The target, a DUF2635 domain-containing protein from Sphingomonas: MSDRRFIKPAPGLSVHDPETGRPLVPQGRGVAWNSWWQRRWNDRDVIATTEAEIAAAEKAAEKAAAKAATKPAEGSTEQ

The starting antibody Fv: VH: EVQLQQSGAELVKPGASVKLSCTASGFSITELIVHWVKQRPEKGLEWIGRIIIRKGEIKYDPKFQDKATITADTSSNTAYLQLSSLTSEDTAVYYCAGLNLSGTAYWGQGTTLTVSS VL: DIQMTQSPASLSASVGETVTITCRASGNIYGYLAWYQQKQGKSPQLLVYNTFNLADGVPSRFSGSGSGTQYSLKINSLQPEDFGSYYCQHILSPPHTFGGGTKLEIK

Here is the predicted structure of the unmutated complex.
Amino acid sequence: MSDRRFIKPAPGLSVHDPETGRPLVPQGRGVAWNSWWQRRWNDRDVIATTEAEIAAAEKAAEKAAAKAATKPAEGSTEQ
Amino acid sequence: EVQLQQSGAELVKPGASVKLSCTASGFSITELIVHWVKQRPEKGLEWIGRIIIRKGEIKYDPKFQDKATITADTSSNTAYLQLSSLTSEDTAVYYCAGLNLSGTAYWGQGTTLTVSS
Amino acid sequence: DIQMTQSPASLSASVGETVTITCRASGNIYGYLAWYQQKQGKSPQLLVYNTFNLADGVPSRFSGSGSGTQYSLKINSLQPEDFGSYYCQHILSPPHTFGGGTKLEIK
């Protein structure tokens, strides 16, 4: 059983994700804990989150993307 | 409860310098990332820079690099924005905004700076 | 540096209507986008952070969406207190540039 923790960037910061080579996603993800993440944690660059919170954020993002596919013209109303 | 209280309005002459303050109450400023934002009359918001106070890390927008100096004094629980070599282009309202580790954002009330002959 | 292009610059709407404001980033900001409301004579206030998350106390009629370089703020069923100026800001890396703003006026 690996030491897996769920983390996200501290508010107002972005953090490099060495596994992907890109910024850590704002909602966070589960990571295999190592010295890199320990240093981010000690510096308070990342904070704890939960698998449930990540899943909820990803579900909200999918719902928002579906709405964007029917995006109205700027300044218009929707029905 | 956190409040950010900014210093009062300033009327200064071109070529002078001014130091604007932003004092936290309710907890230590070391818990904040403090941002400074400029808003000229009838204009939008411009990000000047920020300090991560717990780390002492300061970053500026390059266009303010030679104009602005951001500092903080933890003993007085105050962040500062110093503006140098003032011109009429520096006439604006300046806001400080604080962001804590819980994601709560606080804005100061703004300081009006007028640079006039 | 990433530039934010916000549109429209102004719009008029009636109470009860639904409006959408958009921001385009000049490069991928990976969902690191915030929205602010500023009422005349007042300081800005955070509405949305990280694209989707409502700040504490923000009514559910506000919603954020987007990914990559394209982001939107939607306000359902406008209320009288919603009129004012709106700004997006990317928060990926310094400089944390703002969009040009949108002035939302009552029709």

The site centered on two proline-rich target loops, P9 to S14 and R22 to P26. The heavy chain (VH) covered P11 and L13 and reached a charged patch at D43, R44 and D45. The light chain (VL) lay against S14, P23 and P26, and met a helix at A61 and A64.

Binder residues carry a VH or VL label and are numbered sequentially along each chain; unlabeled residues are the target's. All structures and binding outcomes here are predictions, with no experiments behind them. Each variant was compared with its parent, the best design up to that point.

The first variant combined VH L99V with VL Y30S/Y32W. VH L99 had rested on P11 and VL Y30 on P23, while VL Y32 touched P9, S14 and P26 and hydrogen-bonded to the L24 backbone. It underperformed badly in silico, with no reliable binding pose. Aromatic rings stack well on prolines, so disturbing both tyrosines may have been costly, though the edits were not separated.

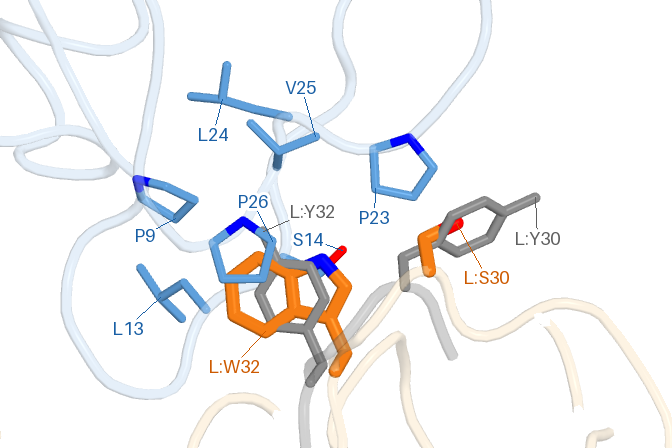
VL Y30S/Y32W near target S14, P23, L24 and P26, with old side chains in gray, new ones in orange and target residues in blue. Each close-up shows one of several predicted models, with close polar atoms joined by dashes; the text counts only contacts that most of the models share.

VL L92F replaced a CDR-L3 leucine that lay against P23 and hydrogen-bonded to S14 through its own backbone. The variant was predicted to bind worse. The phenylalanine kept both interactions and added packing on S14, and VL S7 picked up E74. These contacts do not explain the loss; perhaps the rigid ring fitted less comfortably than leucine.

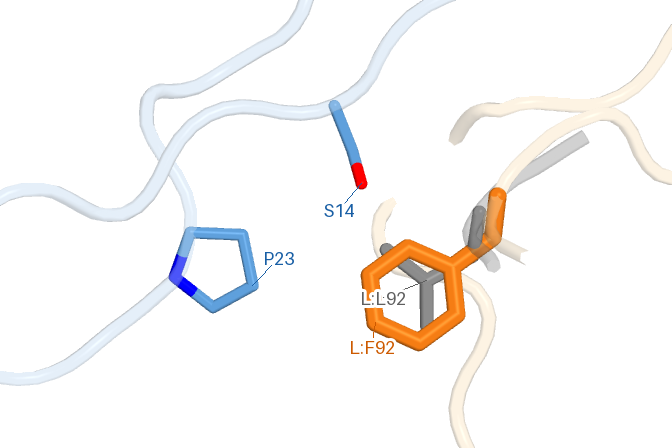
VL L92F beside target S14 and P23.

VL G31L put a side chain on a CDR-L1 glycine that had only grazed P26. It outperformed the parent in silico and was carried forward. The leucine packed against P26, and VL Y30 gained contact with R22, although VH R54 lost its hydrogen bond to the D43 backbone and VL S65 left A64. Covering more of the nonpolar proline ring probably accounted for the gain.

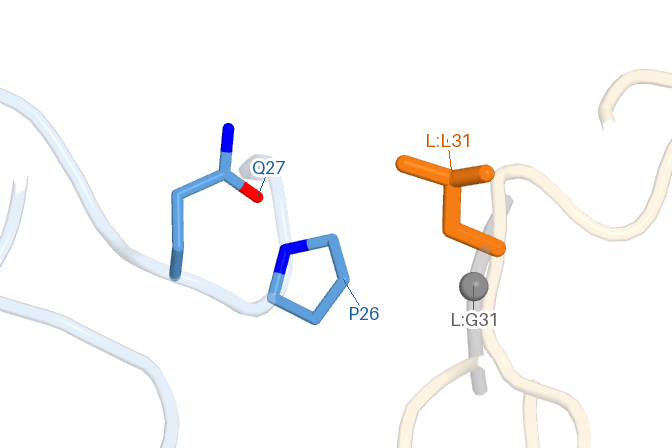
VL G31L with target P26 and Q27.

VL I29V shortened a nearby residue that had no consistent target contact. Predicted binding stayed about level, so the parent was kept. The valine also stayed clear of the target, as one might expect for a conservative edit off the contact surface.

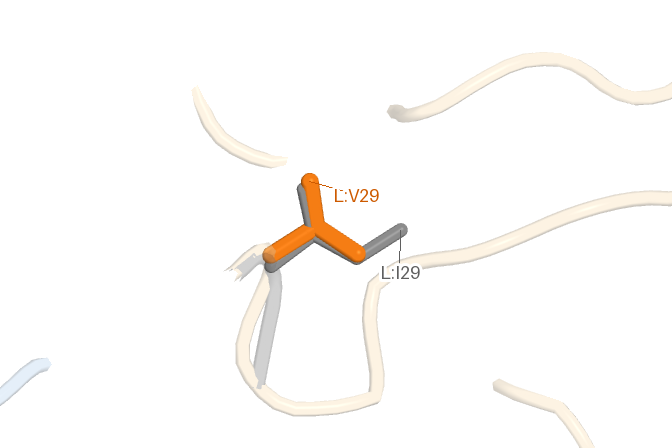
VL I29V, with no target residue near enough to draw.

Next came VH L101Y/G103D with VL Y30R. VH L101 had brushed A10, P11, R44 and I47, VH G103 had skimmed P11, and VL Y30 had lain against R22 and P23. This variant was predicted to bind far worse, and no dependable pose emerged. An arginine beside R22 could be repelled, and an aspartate is a poor partner for proline, but any of the edits might have been responsible.

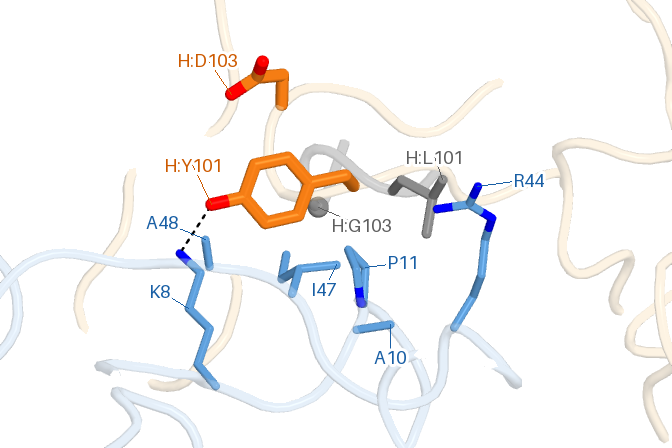
VH L101Y/G103D near target A10, P11, R44 and I47.

VH L99V/L101V/S102T altered CDR-H3 around P11, which VH L99 packed against and the other two touched lightly. The result was a tie in silico, and the parent stayed. VH V99 still sat on P11, while VH V101 and VH T102 remained marginal. This tolerance of valine suggests that the first variant's trouble lay in its VL edits.

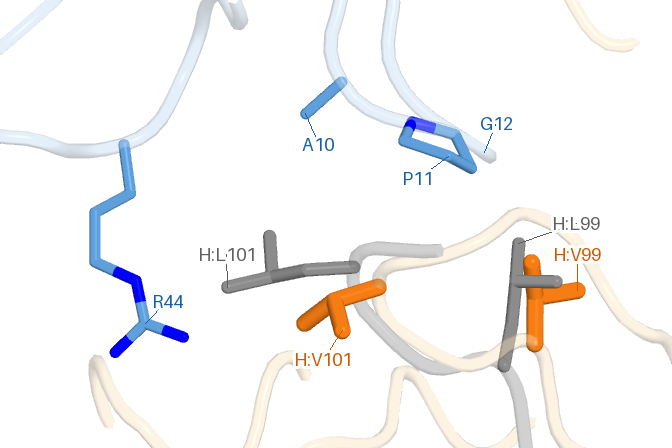
VH L99V/L101V around target A10, P11 and R44.

VH L101V alone trimmed the leucine that brushed A10, P11, R44 and I47. It too was predicted to bind about as well as the parent and was set aside. The valine just reached P11, and VH R54 regained its bond to the D43 backbone. The leucine's glancing contacts were apparently worth little.

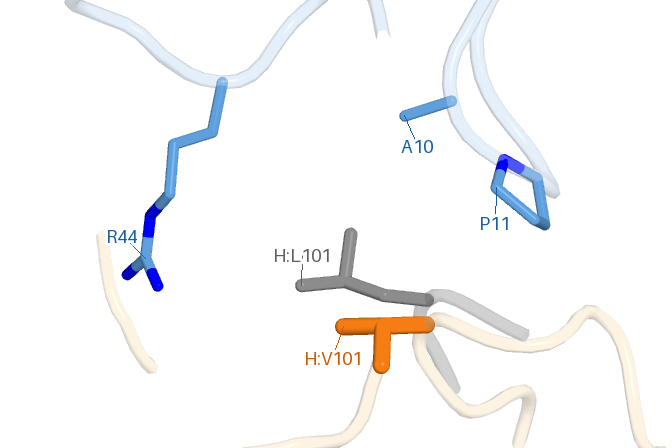
VH L101V with target A10, P11 and R44.

Another variant joined VH R54K/G103L to VL Y30T. VH R54 had packed on R44 and hydrogen-bonded to its backbone despite their like charges, VH G103 had skimmed P11, and VL Y30 had covered R22 and P23. The combination underperformed in silico. The lysine kept the packing and the like charge without the hydrogen bond, VH L103 pressed on P11, and VH K55 lost its packing on D43. VL T30 touched V25 instead of R22 and P23, making the missing ring a plausible but unproven cause.

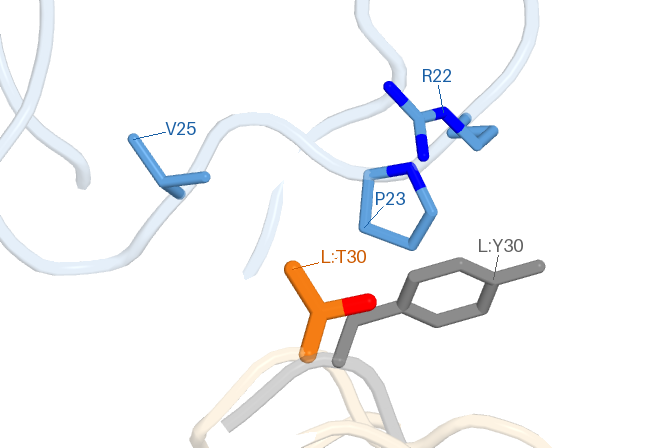
VL Y30T among target R22, P23 and V25.

VH N100D added a negative charge at a residue that made only faint contact with P11. Predicted binding hardly moved, and the edit was dropped. The aspartate stayed peripheral and found no charged partner, while VH K55 lost its packing on D43.

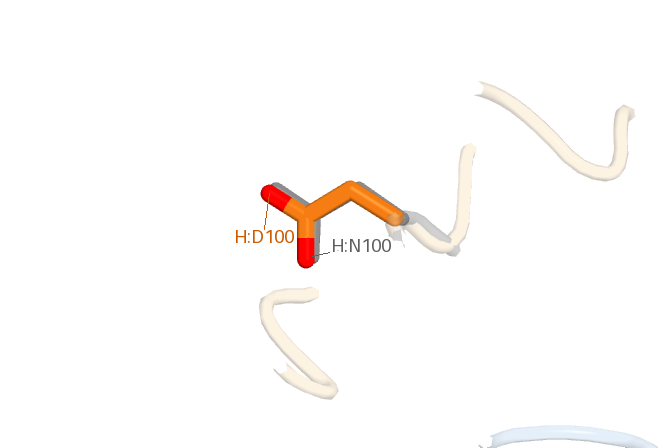
VH N100D, with no target residue in drawing range.

VH G103N/A105L was then combined with VL H96L. VH G103 had skimmed P11, VH A105 had no regular target contact, and VL H96 had brushed G12. This variant was predicted to bind better and became the parent. VH N103 packed on P11, and VH R50 gained a hydrogen bond to the G12 backbone, while neither new leucine held a contact with the target. The leucines may have helped indirectly by settling the CDR3 loops, but no single edit can take the credit.

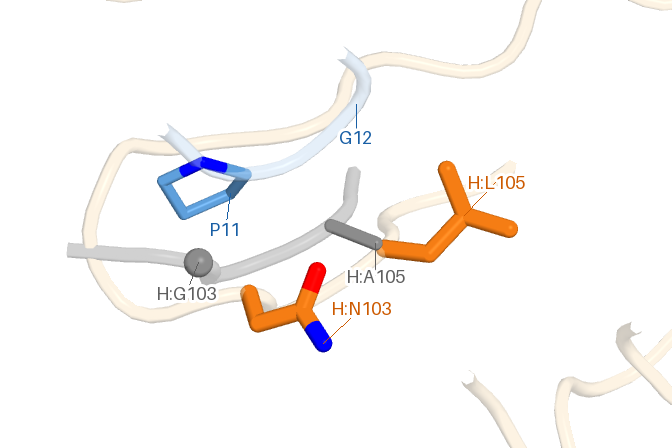
VH G103N/A105L with target P11 and G12.

VH N100D was tried on this new parent, where the asparagine still only grazed P11. Once more there was no clear change in silico, and the parent stood. The aspartate made the same faint contact, suggesting indifference to amide or acid here.

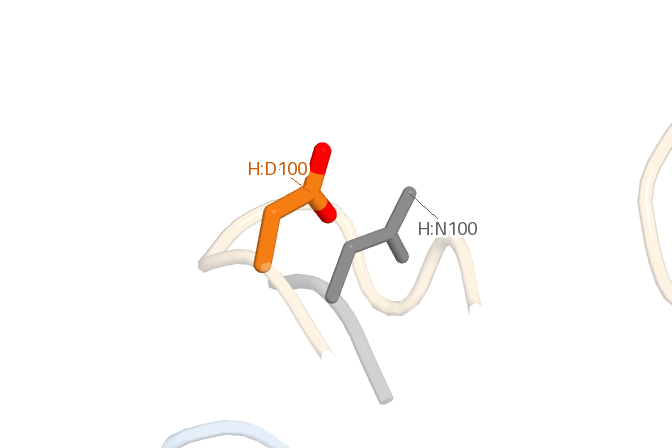
VH N100D, with no target residue close enough to show.

VH R54W/N100D/T104N changed the arginine bonded to the R44 backbone, the asparagine skirting P11 and a threonine clear of the target. It performed on a par with the parent in silico and was not kept. The tryptophan packed on R44 without the hydrogen bond, and the other two positions gained nothing. Relief from charge repulsion may have offset the lost bond.

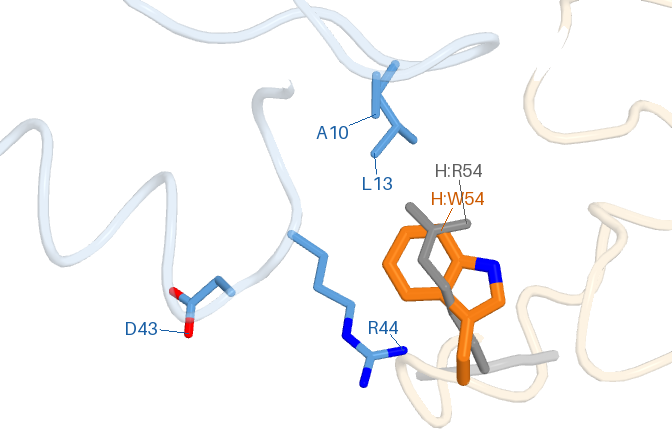
VH R54W near target L13, D43 and R44.

VH R54W/L101W with VL F52W introduced three tryptophans. VH R54 had engaged R44, VH L101 had lightly touched P11 and R44, and VL F52 had rested on A61 and A64. Binding was predicted to be much the same, leaving the parent in place. VH W54 lay on R44, VH W101 packed against A10, P11, R44 and I47, and VL W52 shifted along the helix to A57, A60 and A61. Why the broader coverage brought no gain is unclear.

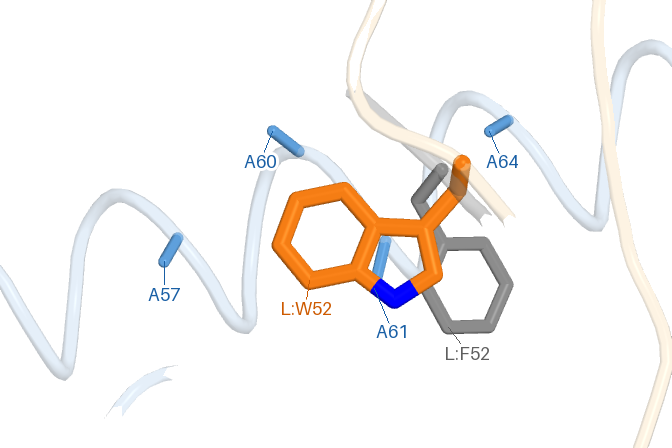
VL F52W against target A57, A60, A61 and A64.

VH R54W by itself replaced the arginine that packed on R44 and bonded to its backbone. It matched the parent in silico and was not adopted. Only the packing remained. An indole can stack favorably on arginine, so the edit may have traded one modest interaction for another.

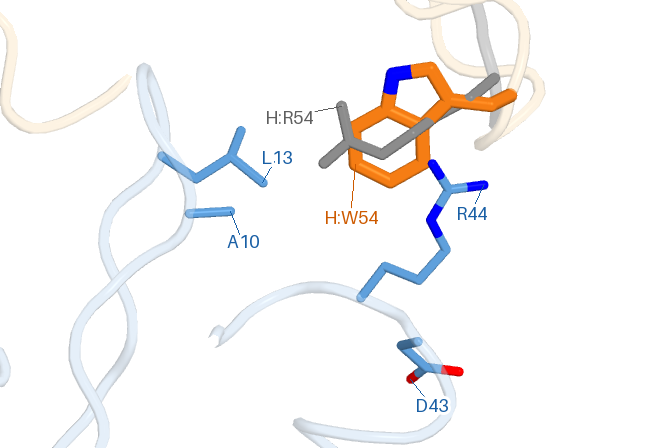
VH R54W with target A10, L13, D43 and R44.

VH N100P/L101D came with VL Y30L. Both VH residues had grazed P11, VH L101 had also brushed R44, and VL Y30 had spanned R22 and P23. The variant was predicted to bind worse. VL L30 held P23 but lost R22, the VH replacements stayed marginal, and VH R54 regained its D43 backbone bond. Losing the tyrosine may have mattered, though proline could also have strained CDR-H3.

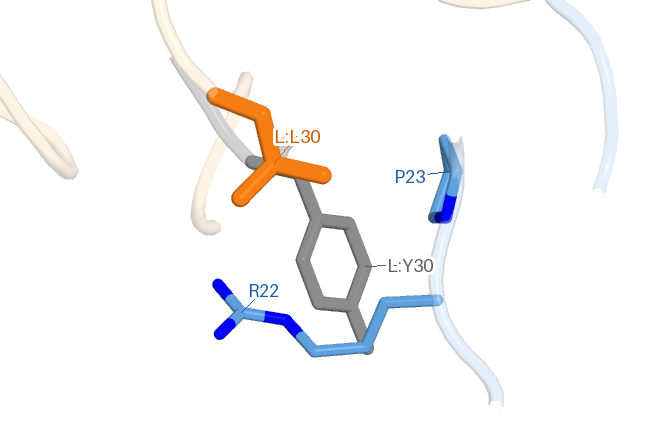
VL Y30L beside target R22 and P23.

The best design overall carried VH G103N/A105L and VL G31L/H96L, and it was predicted to bind far better than the start, in a confidently modelled pose: VH: EVQLQQSGAELVKPGASVKLSCTASGFSITELIVHWVKQRPEKGLEWIGRIIIRKGEIKYDPKFQDKATITADTSSNTAYLQLSSLTSEDTAVYYCAGLNLSNTLYWGQGTTLTVSS VL: DIQMTQSPASLSASVGETVTITCRASGNIYLYLAWYQQKQGKSPQLLVYNTFNLADGVPSRFSGSGSGTQYSLKINSLQPEDFGSYYCQHILSPPLTFGGGTKLEIK

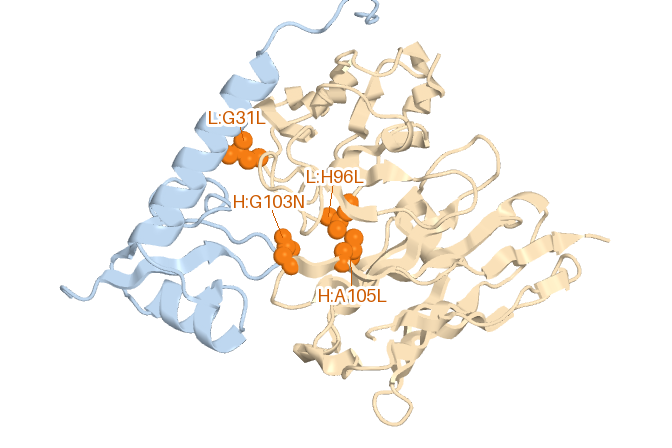
The final complex, with the target in pale blue, the binder in pale orange and side chains that differ from the start as orange spheres.

For this target, the predictions favor covering the loop prolines and hydrogen-bonding to the backbone around them. P26 suits a leucine at VL 31, the only edit that helped on its own, alongside the tyrosine at VL 32 that bonds to L24. P23 is served by tyrosine at VL 30 and leucine at VL 92. P11 takes an aliphatic residue at VH 99 and an asparagine at VH 103, the latter favored together with leucines at VH 105 and VL 96. Around these, the best model has VH I33 on L13, VH R50 bonding to G12, a salt bridge from VH K55 to D45, and an aromatic ring at VL 52 on the alanine-rich helix.

The predictions argue against phenylalanine at VL 92 and against replacing VL Y30: every variant lacking that tyrosine fared worse, though each carried other edits too. Tryptophan at VH 54 or VH 101 and an acid at VH 100 were tolerated but offered no predicted advantage.